The target is the bacterial UPF0102 protein A6M21_15440, or possibly one domain of it, and the binder is a nanobody. The site covers a helix with several basic side chains, the loop after it and a neighbouring strand with a hydrophobic patch.

Target sequence: MTLRRQALGRRGEEAAARYLTGLGYRVVVRNFRCPEGEIDLIVLDGGILVFVEVRSRSTDAFGLPQESVTVRKQKKVRRVAGYYLSLSGGHRGPMRFDVLAVKFGRTGELEGLEHIKNAF

Starting nanobody: QLQLQESGPGLVKPSETLSLTCTVSGGSVITPGVLWSWIRQPPGKGLEWIGSILDGEFTHYNPSLKNRVTISVDTSKNQFSLKLSSVTAADTAVYYCARRDLFGGDYDSRGQGTLVTVSS

Co-folded model of the target and the binder:
Amino acid sequence: MTLRRQALGRRGEEAAARYLTGLGYRVVVRNFRCPEGEIDLIVLDGGILVFVEVRSRSTDAFGLPQESVTVRKQKKVRRVAGYYLSLSGGHRGPMRFDVLAVKFGRTGELEGLEHIKNAF
Amino acid sequence: QLQLQESGPGLVKPSETLSLTCTVSGGSVITPGVLWSWIRQPPGKGLEWIGSILDGEFTHYNPSLKNRVTISVDTSKNQFSLKLSSVTAADTAVYYCARRDLFGGDYDSRGQGTLVTVSS
Repeated sequence: MTLRRQALGRRGEEAAARYLTGLGYRVVVRNFRCPEGEIDLIVLDGGILVFVEVRSRSTDAFGLPQESVTVRKQKKVRRVAGYYLSLSGGHRGPMRFDVLAVKFGRTGELEGLEHIKNAF
Repeated sequence: QLQLQESGPGLVKPSETLSLTCTVSGGSVITPGVLWSWIRQPPGKGLEWIGSILDGEFTHYNPSLKNRVTISVDTSKNQFSLKLSSVTAADTAVYYCARRDLFGGDYDSRGQGTLVTVSS
């Protein structure tokens, strides 16, 4: 992964965190890692625990087709969520998985953000 | 309609292993995204999550029960089971098997419960 893509990813995550906080979500964990995998953000939307993947793009072209969540990714997300659940002693509230797609322009300005709730 | 039924001994001696089985009818124990769970309620206390099996293969356990818990699946009988080793009087409780979607809300199906008493 190039230094440019790493910087883009970090900017995307920061933009996503600000967006969600502005909506009233509470950020619980950033860059969660565990034996089952990793997730960019874990946040609370009221009482709903939300696992968030941030997708960052730097392009002037027409928007790329929205990528679906593959079966392999769904399985990984479920395993990560299950692991997080064990740390909390069996959380009994609702959970979901969201994707935030963040677009940056050529000069690095935020051009857009799409919030896909219940991505699978 | 989905039905869950607990079975197993109601009396267990201290230091022995508590063993319970949940028979599932009207659904599959290996359904993706479903947590098949064991929960219990000690006398005069709230519900305590013991552990779950996800996607018919990935187990998650309450850390407070340490290494005493094993949950397994028998797909040929459409059952999942609990073994709780080295029991003490503190393990006396009504034990329930239950179902929830990992990303859904609370448990959406539960057995009627079975009292297990740990006594000499």

Every structure and outcome here is computed rather than measured. Numbering runs sequentially along each chain and follows no antibody scheme.

In the starting model, the nanobody's CDR2 lies along the target helix at K75, R78, R79 and G82, while CDR3 reaches the target's H91 to F97 stretch and F120.

## Round 1: F103→L

F103→L, in CDR3, is predicted to be strongly deleterious. The phenylalanine rests against target A81, M95, R96, F97 and F120, and its backbone hydrogen-bonds to that of M95. With leucine, no reliable binding pose emerges. Leucine is still hydrophobic, so the patch probably needs the size and flat face of the ring.

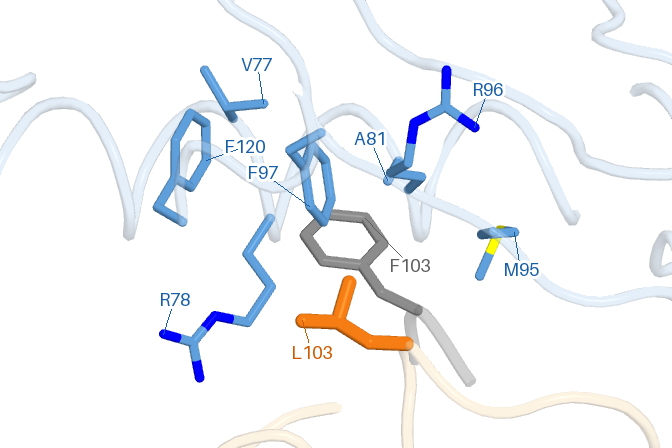
F103→L near target A81, M95, F97 and F120, with the old side chain in gray, the new one in orange and target residues in blue. Here and below, any dashes link polar atoms that lie close in one sampled model; only those that persist from model to model count as bonds in the text.

## Round 2: F103→Q

F103→Q underperforms the starting design in silico by a wide margin. The nanobody again cannot be placed with confidence. Glutamine removes the ring and offers a polar amide to target M95 and F120, which is likely costly to bury.

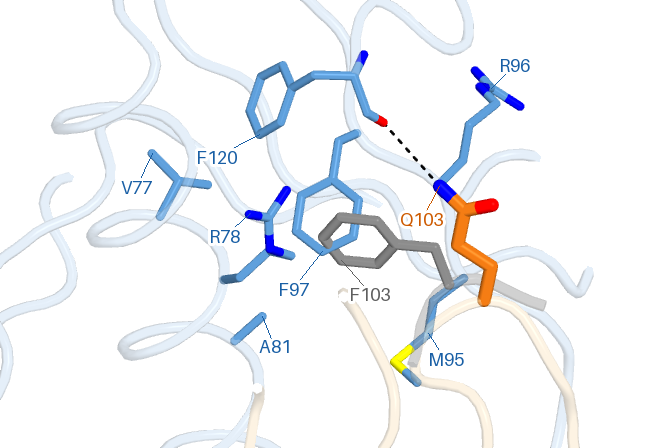
F103→Q beside target A81, M95, R96, F97 and F120.

## Round 3: P32→I

P32→I, in CDR1, is expected to enhance affinity. Proline only grazes target R78, whereas isoleucine packs against it, plausibly using the hydrocarbon stem beneath the arginine's charged tip. Binder D55 also gains packing against R78, although binder F103 loses touch with target F97. This becomes the best design so far, and I32 is carried forward.

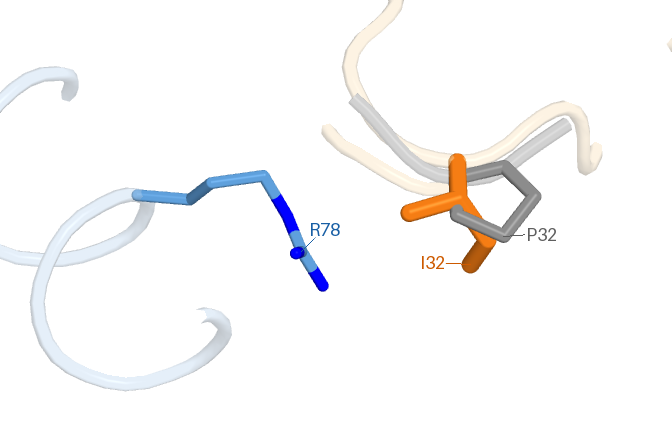
P32→I next to target R78.

## Round 4: R100→W

R100→W, in CDR3, is predicted to destabilize the complex severely. The arginine lies against target L85 and hydrogen-bonds to the backbone of target G93. The tryptophan variant has no dependable pose, perhaps because a rigid, bulky indole cannot fit beside this loop or reach its backbone in the same way.

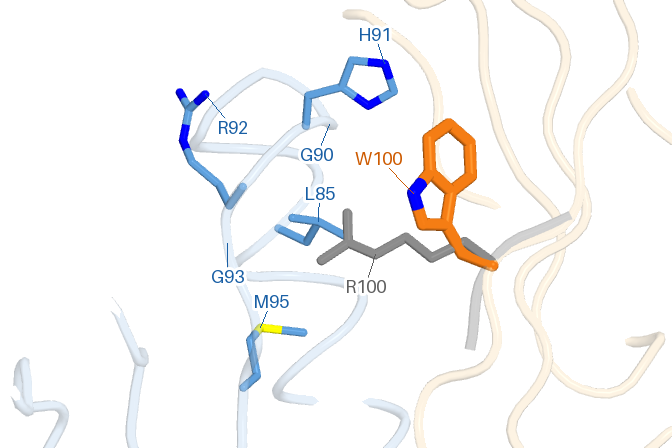
R100→W laid onto the earlier design's pose, near target L85, H91, R92 and G93.

## Round 5: Y107→F

With Y107→F in CDR3, the nanobody is expected to be a much weaker binder. Only a hydroxyl is removed. The tyrosine has no persistent target contact in the best design so far, and neither does its replacement, so the contacts do not explain the result.

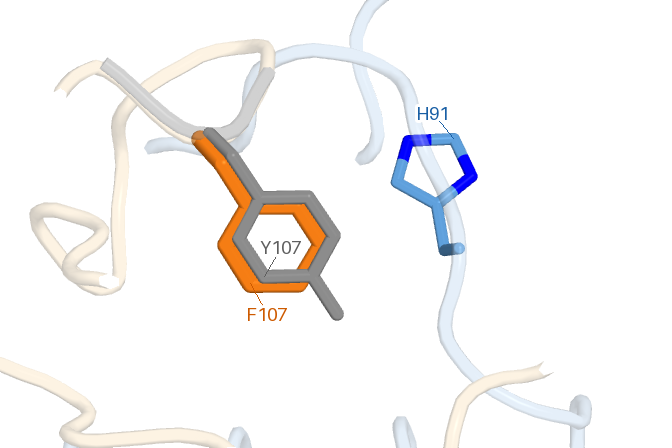
Y107→F shown with target H91.

## Round 6: I32→Y + H60→T

The pair I32→Y + H60→T is predicted to be highly deleterious. It replaces the isoleucine lying against target R78 and the CDR2 histidine covering target G82, and the pose becomes uncertain. Threonine may be too short to reach the helix, or tyrosine too large for its spot, but the effects cannot be separated.

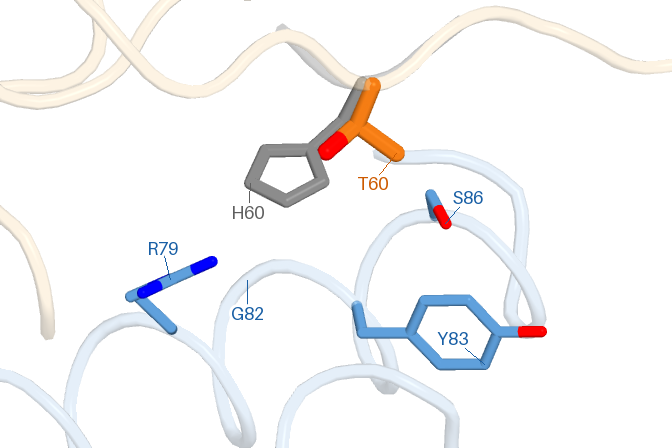
H60→T superimposed on the earlier design's pose, with target R79, G82, Y83 and S86.

## Round 7: F103→L

F103→L, now in the design carrying I32, is expected to reduce affinity sharply. Here the phenylalanine contacts target M95, R96 and F120 and keeps its backbone bond to M95. Leucine again yields no convincing complex, so the added packing in CDR1 apparently cannot make up for the missing ring.

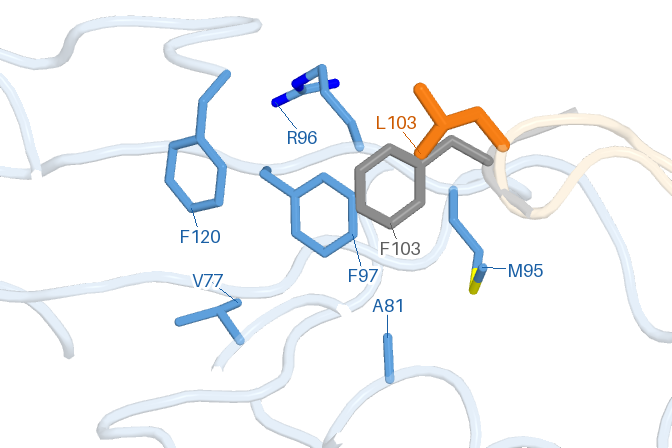
F103→L among target V77, A81, M95, R96 and F120.

## Round 8: G33→Y + F58→M

Together, G33→Y + F58→M underperform heavily in silico. Binder G33 in CDR1 just brushes target R78, while F58 in CDR2 lies against target K75 and R79. The variant cannot be positioned reliably. Crowding at 33 or the loss of a ring suited to long cationic side chains could each be responsible.

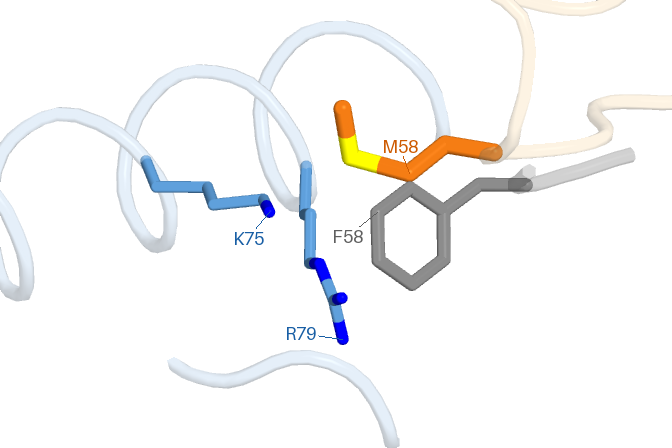
F58→M beside target K75 and R79.

## Round 9: R100→K

R100→K is predicted to destabilize the complex greatly. The arginine touches target L85 and bonds to the G93 backbone, whereas the lysine variant has no trustworthy pose. Both residues are positive, which suggests that in this design the broad, hydrogen-bonding guanidinium group supplies something that charge alone does not.

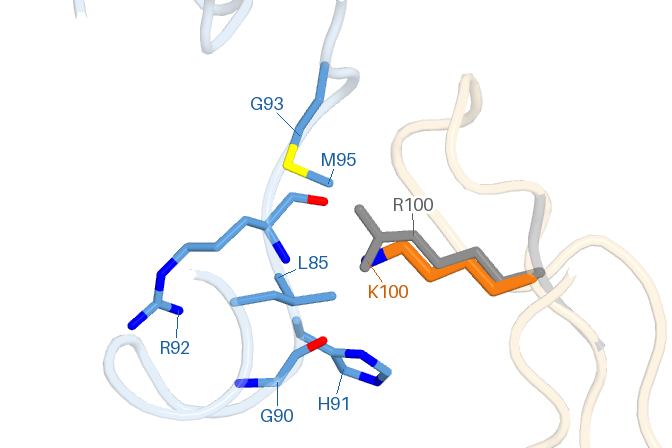
R100→K overlaid on the earlier design's pose, near target L85, H91, R92 and G93.

## Round 10: D55→F

A much weaker binder is expected from D55→F in CDR2. The aspartate both packs against target R78 and forms a salt bridge with it. Phenylalanine cannot pair with that charge, a likely reason why the binding mode is no longer well defined.

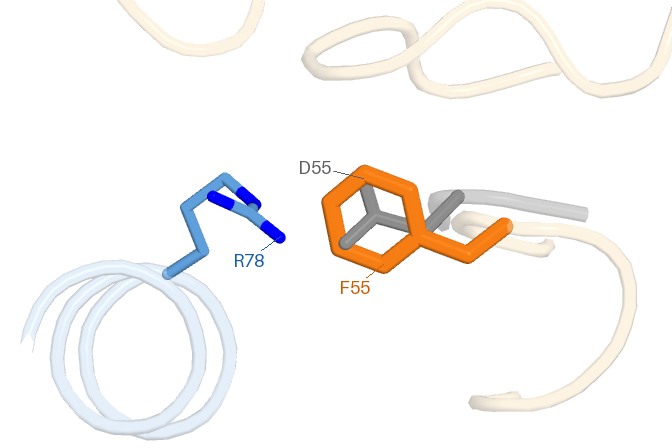
D55→F placed on the earlier design's pose, next to target R78.

## Round 11: G33→R

G33→R is predicted to be very deleterious. Glycine makes only glancing contact with target R78, and the arginine variant has no credible pose. Repulsion between the two arginines is a reasonable explanation, possibly compounded by the added bulk.

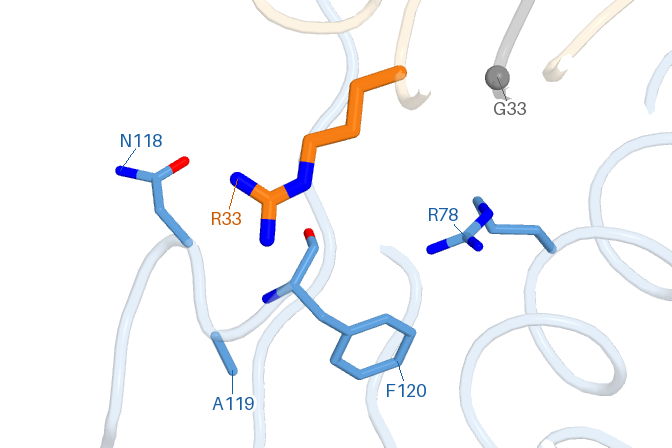
G33→R with target R78, N118, A119 and F120.

## Round 12: G33→E + F103→Y

G33→E + F103→Y underperforms the best design so far in silico. The glutamate packs against target R78, which glycine hardly reached, and binder framework residue W49 picks up target L85. The tyrosine keeps the backbone bond to target M95 and the packing with M95 and F120, but loses R96. The new contacts apparently do not cover the cost, though this pair alone cannot show where that cost arises.

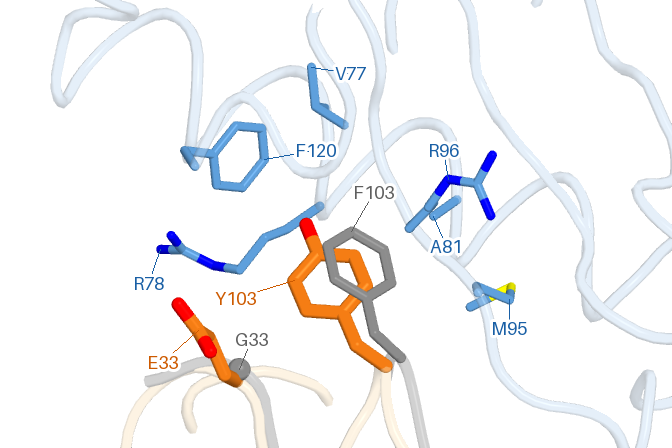
G33→E + F103→Y near target R78, M95, R96 and F120.

## Round 13: F103→Y

On its own, F103→Y is expected to reduce affinity drastically. Tyrosine contacts target F97 and F120 but gives up M95 and R96, including the backbone hydrogen bond. Elsewhere, binder P63 gains target L87, binder L102 gains target F97, and binder D55 loses its packing on target R78.

The hydroxyl probably fits this hydrophobic patch poorly. Since the loss is smaller in round 12, glutamate at 33 seems to soften it, although G33→E is never tested with F103 intact.

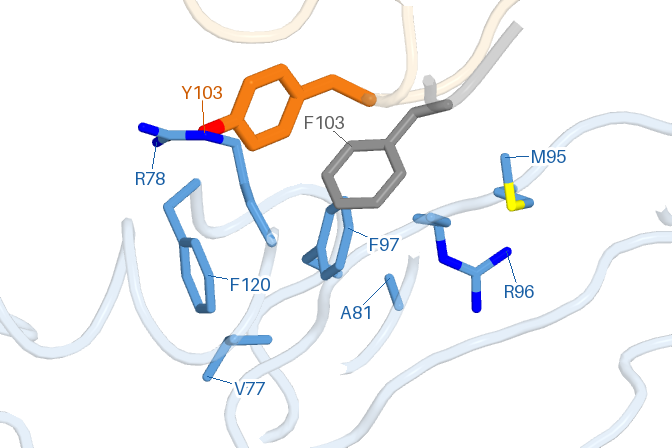
F103→Y beside target M95, R96, F97 and F120.

## Round 14: G105→P

G105→P, in CDR3, is predicted to stabilize the complex. Glycine skims target R92, G93 and P94, while proline settles against P94. Its ring adds a small nonpolar contact and may also stiffen CDR3 in a shape suited to binding. P105 joins I32 in the best design so far.

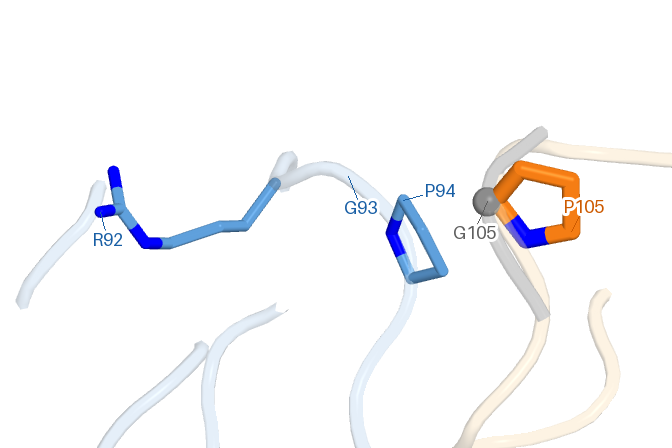
G105→P facing target R92, G93 and P94.

## Round 15: H60→V + L102→R

H60→V + L102→R is expected to give a far weaker binder. At this stage binder H60 touches target G82 and Y83, and L102 in CDR3 sits against target R78, A81 and M95. With both replaced, the pose is unresolved. Valine may leave a gap over the helix, and arginine would bring a positive charge close to R78, but neither substitution is tested alone.

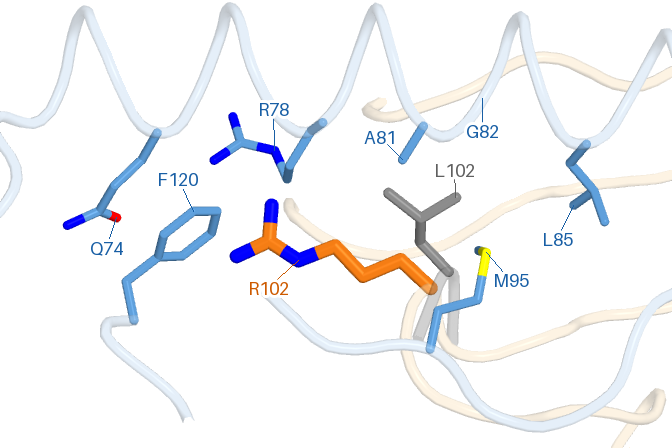
L102→R laid onto the earlier design's pose, with target R78, A81, L85 and M95.

## Round 16: H60→F + R100→K

H60→F + R100→K outperforms the best design so far in silico. Phenylalanine keeps the histidine's contacts with target G82 and Y83 and adds E36 and R79. Lysine gives up the arginine's hydrogen bonds to the backbone of target R92 and G93, and only brushes L85, H91 and R92. Binder F103 regains target F97.

Given round 9, broader packing by F60 is a plausible source of the gain. However, H60→F is never isolated, and P105 may have changed what position 100 needs. Both substitutions are carried forward.

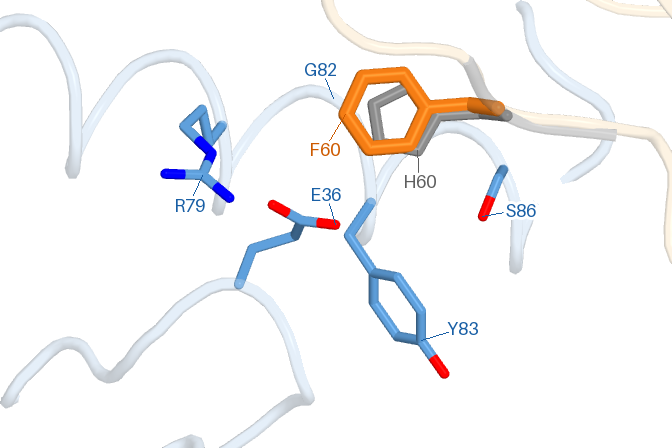
H60→F among target E36, R79, G82, Y83 and S86.

## Round 17: L102→Y

L102→Y is predicted to destabilize the complex badly. Leucine fits among target R78, A81 and M95, whereas tyrosine leaves the nanobody without a reliable placement. This space between helix and strand is probably too tight for a longer side chain with a polar tip, which would also fit the arginine variant in round 15.

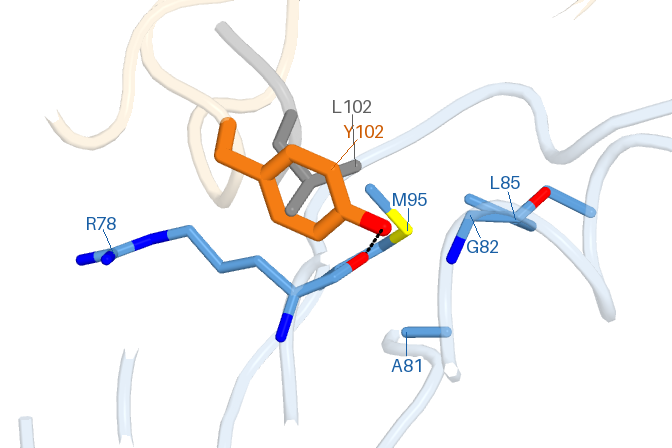
L102→Y near target R78, A81, G82, L85 and M95.

## The resulting design and what the target wants

The best design overall is the one from round 16, carrying P32→I + H60→F + R100→K + G105→P. It is expected to be a much stronger binder than the starting nanobody, and its interface is modelled with confidence.

Final sequence: QLQLQESGPGLVKPSETLSLTCTVSGGSVITIGVLWSWIRQPPGKGLEWIGSILDGEFTFYNPSLKNRVTISVDTSKNQFSLKLSSVTAADTAVYYCARKDLFGPDYDSRGQGTLVTVSS

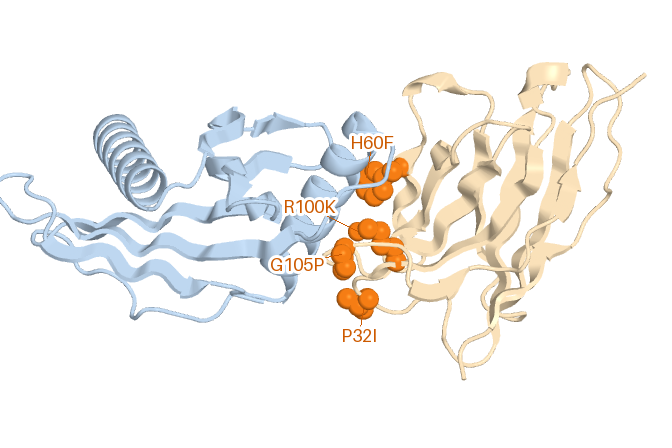
The whole final complex, with the target in pale blue, the binder in pale orange and side chains that differ from the start as orange spheres.

Along the target's basic helix, the predictions favor acidic partners combined with nonpolar packing. Binder D55 and E57 form salt bridges with target R78 and K75, respectively. Binder I32 and L54 pack against R78, and the ring of F58 covers K75 and R79. Binder F60 spreads over target G82 and its neighbours, while framework W49 rests on target S86, G89 and G90. The roles of W49, L54 and E57 are inferred from contacts alone.

On the strand side, the predictions favor phenylalanine at binder position 103, set against target M95, R96, F97 and F120 with its backbone bonded to M95. They also favor a compact hydrophobic leucine at 102 and a proline at 105 against target P94.

The models argue against leucine, glutamine or tyrosine at 103, tyrosine at 102, tryptophan at 100, arginine at 33 and trading the acid at 55 for a ring. Lysine at 100 fares well only in the design that also has F60 and P105. Tyrosine is preferred to phenylalanine at 107, even though it makes no steady contact in the final model.